Substitutions in a minibinder against a Penicillium subrubescens DUF924 protein

The starting design is a helical minibinder of 91 residues: MRDLEEVVREAERYVEENPVEVSDELREFVLAIGKLSRAGVDVDELLERLARKLRRSGSKEVAPVVLLVGYSSGDRRLAEFLARQYERAMQ

Its target is a DUF924-domain-containing protein from Penicillium subrubescens: MAPKTYKDVLDFWFGAKSSRDYLRPKPFWYGSPADDKYVRKHLSECYEAARDGTLDHWRVRGKGEGALTLILLLDQVPRNIFRDTPEAYATDSKAVSVSRYAIERDSL

The predicted pose of the binder on its target:
């Protein structure tokens, strides 16, 4: 069982760049019980790794891809996995930290 | 301006019919703003910078996707801002 790469997470969330569904809206962006179950099945391990700090190095990977993926995993994905529970917000401060990093990097 | 959800549905139809390229950096910036805004950070200057990025990226082509990405962030202020940018770009 290998963890997904940040490219794999981005392909899941936005569609692979070579695919017909690239950047087309995905049902799970908006959330439903079935869509939340789908996200939980595919991204729970990555979420836990991001939460626990083992993916912190992704912040500097790619030309923004790693940080983008971390924001998704720490902010968006928990809202699908833990909908309507306090756990959905457990990684908010870490998501803010990555978001500030991304904004600071953009200033150059 | 029309109701946000109405504008979003129009943008969804547009994106389904029109392939578009949007950089990873632009998507990163949008989601970062959404997170900071929900955390109570004043994002006004960042929203102005986002508007400039949209103009540089070809507003009509990318604004629908950027609106959808911003709407998916869950931050209503960002989504409403992007809906206004979308409306301007599509007129």
């Amino acid at each position: 069982m290998a963890p997904k790469t940040y490219k794999d997470v981005l392909d899941f969330w936005f569609g692979a760049k070579s695919s017909r569904d690239y950047l087309r809206p995905k049902p799970f962006w908006y959330g439903s019980p079935a869509d939340d179950k789908y996200v939980r099945k595919h991204l729970s391990e990555c979420y836990e790794a991001a939460r626990d700090g083992t993916l912190d190095h992704w912040r500097v990977r790619g030309k923004g891809e790693g940080a983008l993926t971390l924001i998704l995993l720490l902010d968006q994905v928990p809202r699908n996995i833990f909908r309507d529970t306090p756990e959905a917000y457990a990684t908010d401060s870490k998501a803010v930290s990555v978001s500030r990093y991304a904004i600071e990097r953009d200033s150059l | 301006m029309r109701d946000l959800e109405e504008v979003v549905r129009e943008a969804e139809r547009y994106v389904e019919e029109n392939p578009v390229e949007v950089s990873d950096e632009l998507r990163e910036f949008v989601l970062a703003i959404g997170k900071l805004s929900r955390a109570g950070v004043d994002v006004d200057e960042l929203l102005e910078r986002l508007a400039r990025k949209l103009r540089r990226s070809g507003s009509k082509e990318v604004a629908p996707v950027v609106l959808l990405v911003g709407y998916s962030s869950g931050d209503r202020r960002l989504a409403e801002f992007l809906a206004r940018q979308y409306e301007r770009a599509m007129q």

All structures and binding outcomes here are computed, and none comes from measurement.

Binder helix 2 lays L31 against target L68 and L72, and A32 against target S99 and I103. Its K35 forms salt bridges with target D75 and D92, and its R38 also pairs with D75. Helix 3 reaches target D106, while helices 1 and 4 cover the target's L23–P25 loop, W29 and Y30.

The first variant combines R38G in helix 2 with L68W in helix 4. Binder R38 pairs with target D75, and binder L68 rests on target P25. Together, the substitutions are predicted to weaken binding greatly. No reliable placement emerges, so blame cannot be divided between the missing arginine and the bulky ring. The start remains the working design.

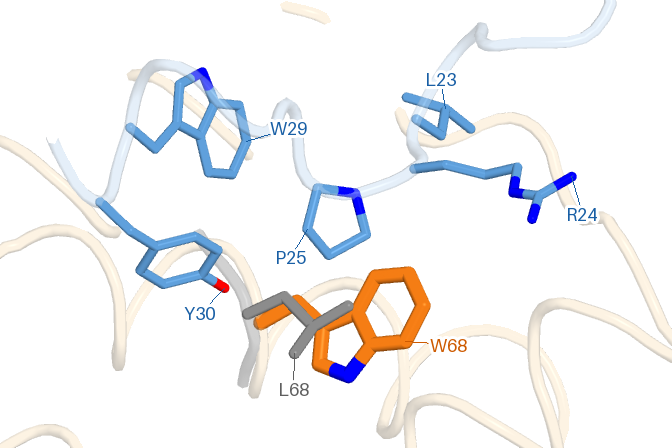
L68W near target L23, R24, P25, W29 and Y30, with the old side chain gray, the new one orange and target residues blue. In every panel, a dashed line is a polar contact in that particular model; the text counts only contacts that most of the models share.

K53A shortens a helix 3 lysine that pairs with target D106. The modelled interaction suffers, so lysine stays. Alanine only grazes target L108, and the salt bridges from binder R49 to target D106 and binder E28 to target R105 also disappear. The cost may reflect this wider rearrangement.

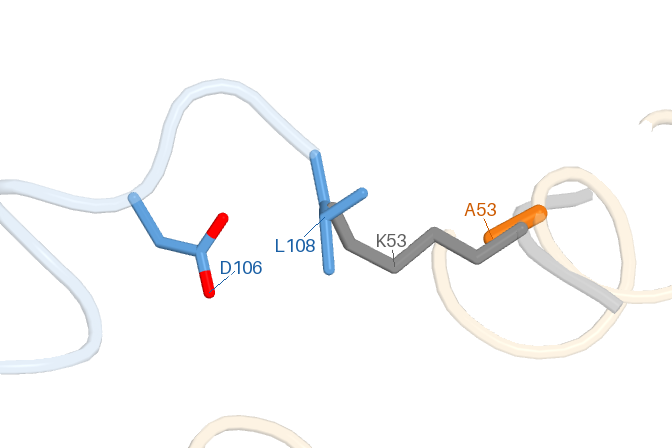
K53A beside target D106 and L108.

V41E changes a binder loop residue that just brushes target R100. I read it as a predicted gain for binding, and it enters the working design. Glutamate forms a salt bridge with R100, suggesting that a longer, polar side chain suits this spot better than valine.

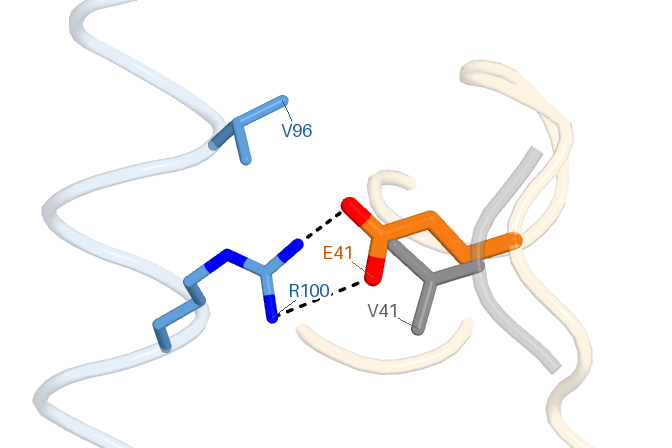
V41E with target V96 and R100.

E16Q removes a helix 1 charge lying at the edge of target R24. Applied to the working design, it is predicted to disfavor binding and is dropped. Glutamine meets R24 and hydrogen-bonds to the backbone of target R20, while binder V20 leaves target L23. These contacts do not clearly explain the loss.

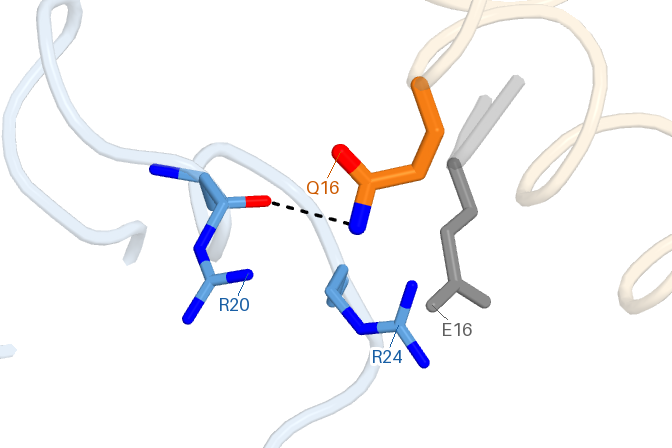
E16Q near target R20 and R24.

L68K replaces the helix 4 leucine resting on target P25. In the model it weakens binding greatly, so leucine remains. Lysine still touches P25, and the likely penalty is placing a charge against a nonpolar patch.

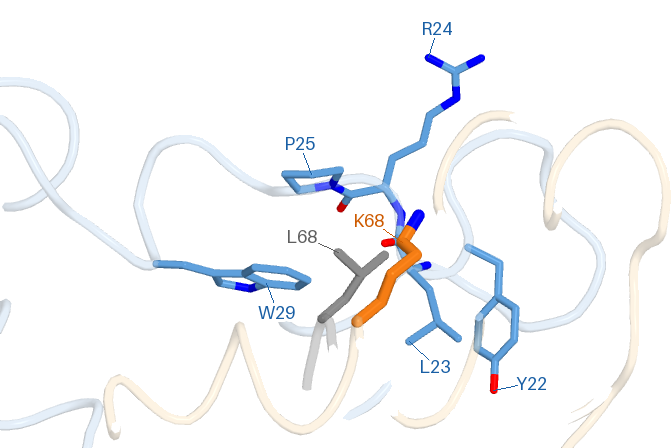
L68K among target Y22, L23, R24, P25 and W29.

R27L and Y71V come together. In helix 2, R27 touches target F14, L23 and L68, close to the positive target K17; in helix 4, Y71 lies against target Y30. The predicted interaction benefits, and both are carried forward. Leucine keeps target F14 and L68, while valine scarcely reaches Y30. Relief of charge repulsion is plausible, but neither substitution is tested alone.

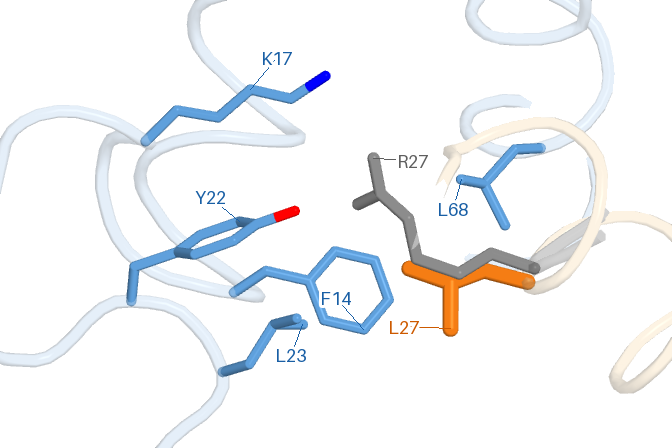
R27L with target F14, K17, Y22, L23 and L68.

S72A removes a hydroxyl where helix 4 meets target W29. As I see it, this is a non-event for predicted binding, and serine stays. Alanine still touches W29, so the hydroxyl seems dispensable.

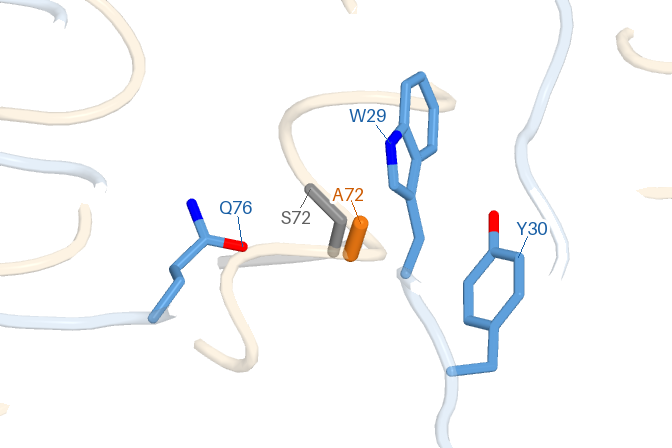
S72A near target W29, Y30 and Q76.

F29I replaces a helix 2 ring lying against target I103 and D106. On the working design it computes as binding-neutral and is not kept. Isoleucine contacts target L108 instead, as do binder R49 and K53, which lose their bridges to D106. Those bridges therefore look replaceable, and their loss alone may not explain K53A.

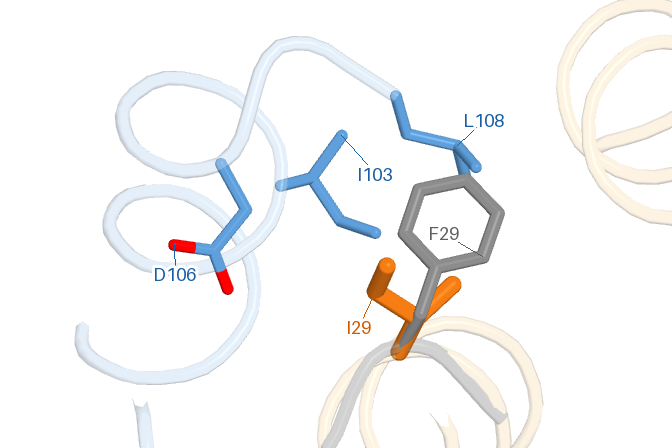
F29I beside target I103, D106 and L108.

E25K reverses a helix 2 charge next to target K63. It leaves predicted binding about as is, and glutamate stays. Lysine touches K63 too, suggesting that charge matters little here.

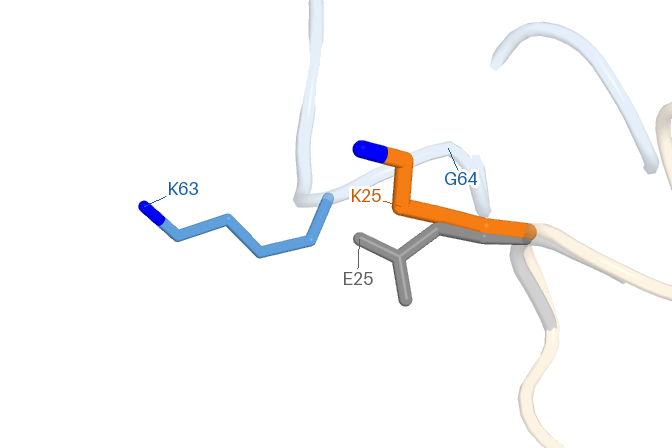
E25K near target K63 and G64.

E12I changes a helix 1 residue now only skimming target P25 and Y30, while L31F enlarges the helix 2 contact with target L68 and L72. The modelled interaction is essentially unaffected, and neither is adopted. Isoleucine settles on P25 and phenylalanine adds target F14 and Q76, but binder V69 loses F14. Gains and losses may cancel.

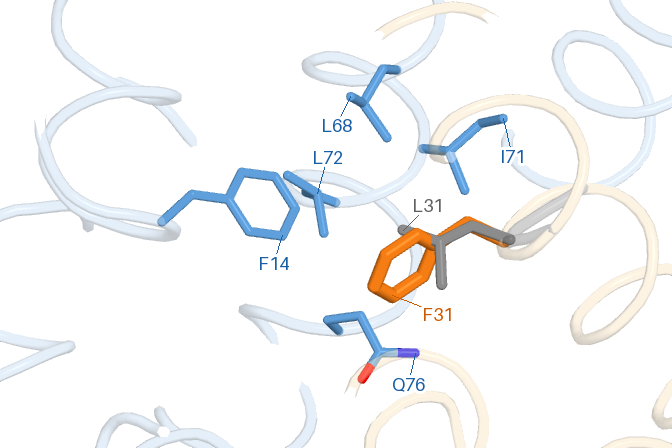
L31F among target F14, L68, I71, L72 and Q76.

E28Y replaces a helix 2 glutamate that lies on target G64, A67, L68 and A102 and pairs with target R105. To my eye, it makes no real difference to predicted binding, and it is set aside. Tyrosine loses A67 and the salt bridge but retains the rest, perhaps compensating with its nonpolar ring.

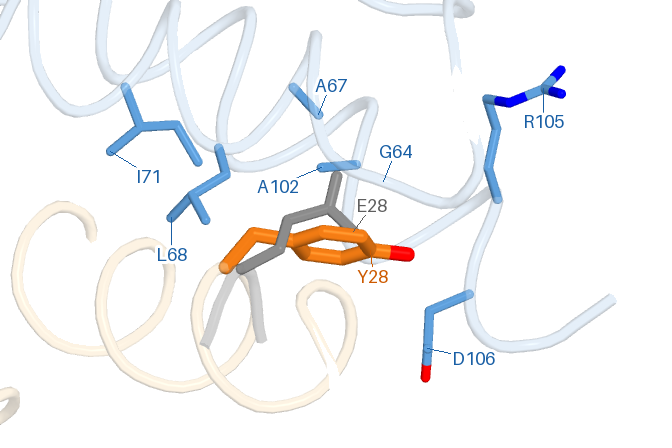
E28Y with target G64, A67, L68, A102 and R105.

F29R puts a charge in place of the helix 2 ring on target I103 and D106. Applied to the working design, it is predicted to be neutral, so phenylalanine remains. Arginine keeps both neighbors and pairs with D106 as binder R49 and K53 let go, apparently just an exchange of partners.

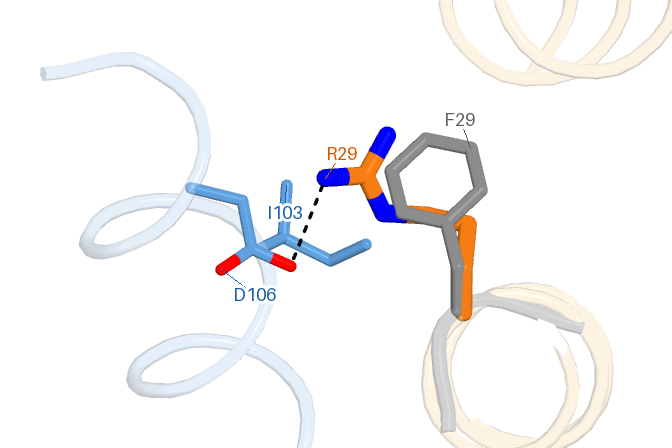
F29R beside target I103 and D106.

E28M returns to the glutamate that spans target G64, A67, L68 and A102 and bridges to target R105. It is predicted to strengthen binding and joins the working design. Methionine lies against A67, L68 and A102 without the bridge. This nonpolar patch probably suits a flexible hydrophobic chain better than a carboxylate or a rigid tyrosine.

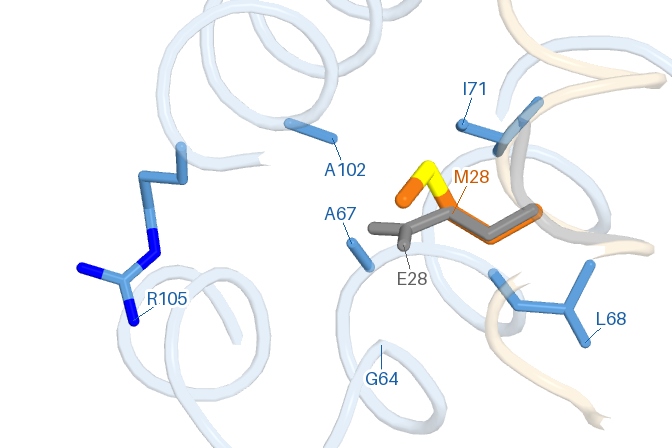
E28M near target A67, L68, I71, A102 and R105.

L68W, now alone, replaces the helix 4 leucine on target P25. The computed interaction suffers, and leucine stays. Tryptophan keeps P25 and adds target W29 and a backbone hydrogen bond to target Y30, so the contacts do not explain the loss; its bulk may fit poorly. The steeper fall in the first variant hints that R38G also hurt, although the backgrounds differ.

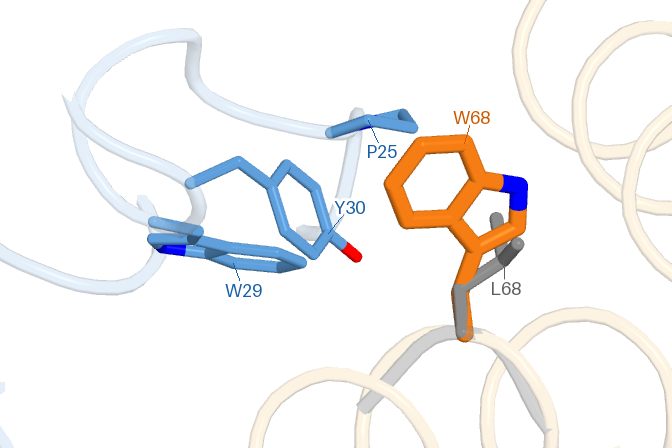
L68W with target P25, W29 and Y30.

F29L trims the helix 2 side chain touching target I103 and D106. I take it as a non-event for modelled binding, and it is not retained. Leucine hardly reaches I103, but binder L36 and R49 pick up contacts there, possibly filling in.

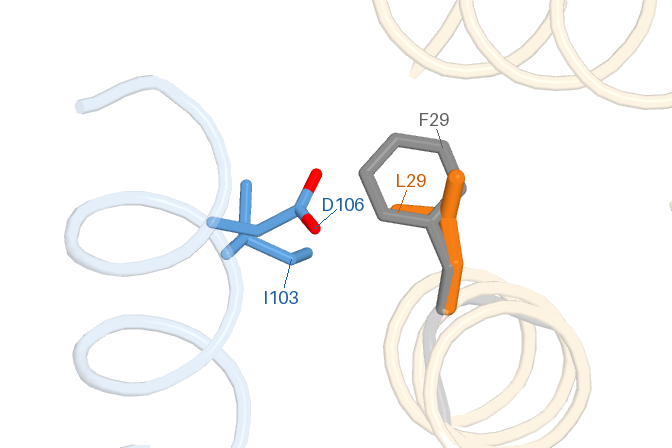
F29L near target I103 and D106.

M28L and E41R change the helix 2 methionine on target A67, L68 and A102 and the loop glutamate paired with target R100. Applied together, they are binding-neutral in the prediction, and neither is kept. Leucine covers the same patch plus target G64, while arginine brings a like charge near R100. Either the effects offset each other or that salt bridge is not essential.

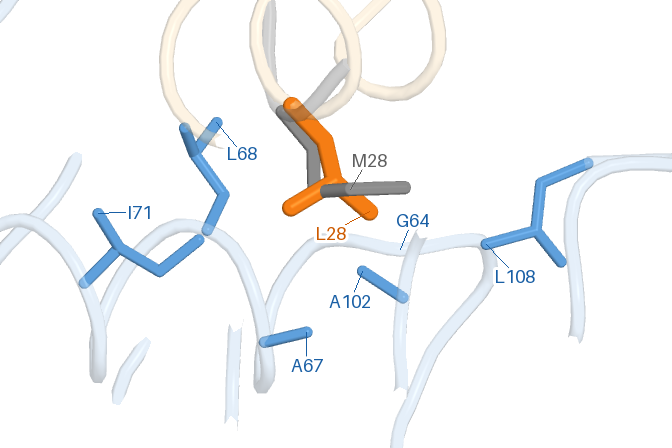
M28L among target G64, A67, L68, I71, A102 and L108.

The best design carries R27L, E28M, V41E and Y71V, and is predicted, with a confidently modelled interface, to bind far better than the start: MRDLEEVVREAERYVEENPVEVSDELLMFVLAIGKLSRAGEDVDELLERLARKLRRSGSKEVAPVVLLVGVSSGDRRLAEFLARQYERAMQ

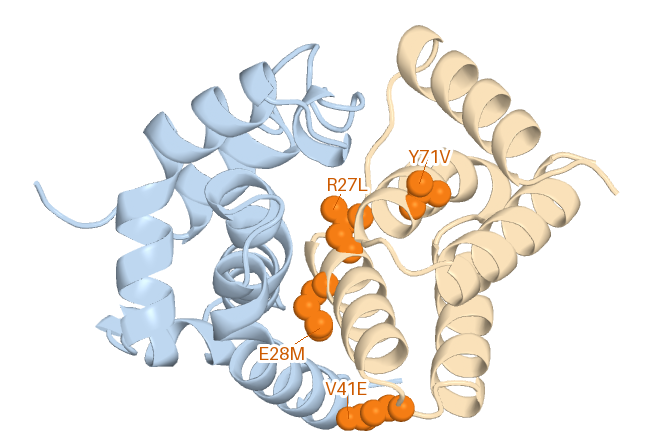
The final complex, with the target pale blue, the binder pale orange and side chains that differ from the start as orange spheres.

The predictions favor a nonpolar face on binder helix 2, with L27, M28 and L31 covering target F14, A67, L68, L72 and A102, although the evidence for L27 is shared with Y71V. Around this face, binder K35 and R38 meet the target's acidic D75 and D92 patch, though neither is tested alone. Glutamate is preferred over valine at binder position 41, facing target R100, and lysine over alanine at position 53, facing target D106. Binder position 68 does best with leucine against target P25, while positions 25, 29 and 72 tolerate the substitutions tried without gaining from them. The predictions argue against lysine or tryptophan at binder position 68, glutamine at 16 and, less certainly, glycine at 38. Extra contacts alone are a poor guide to predicted binding on this surface.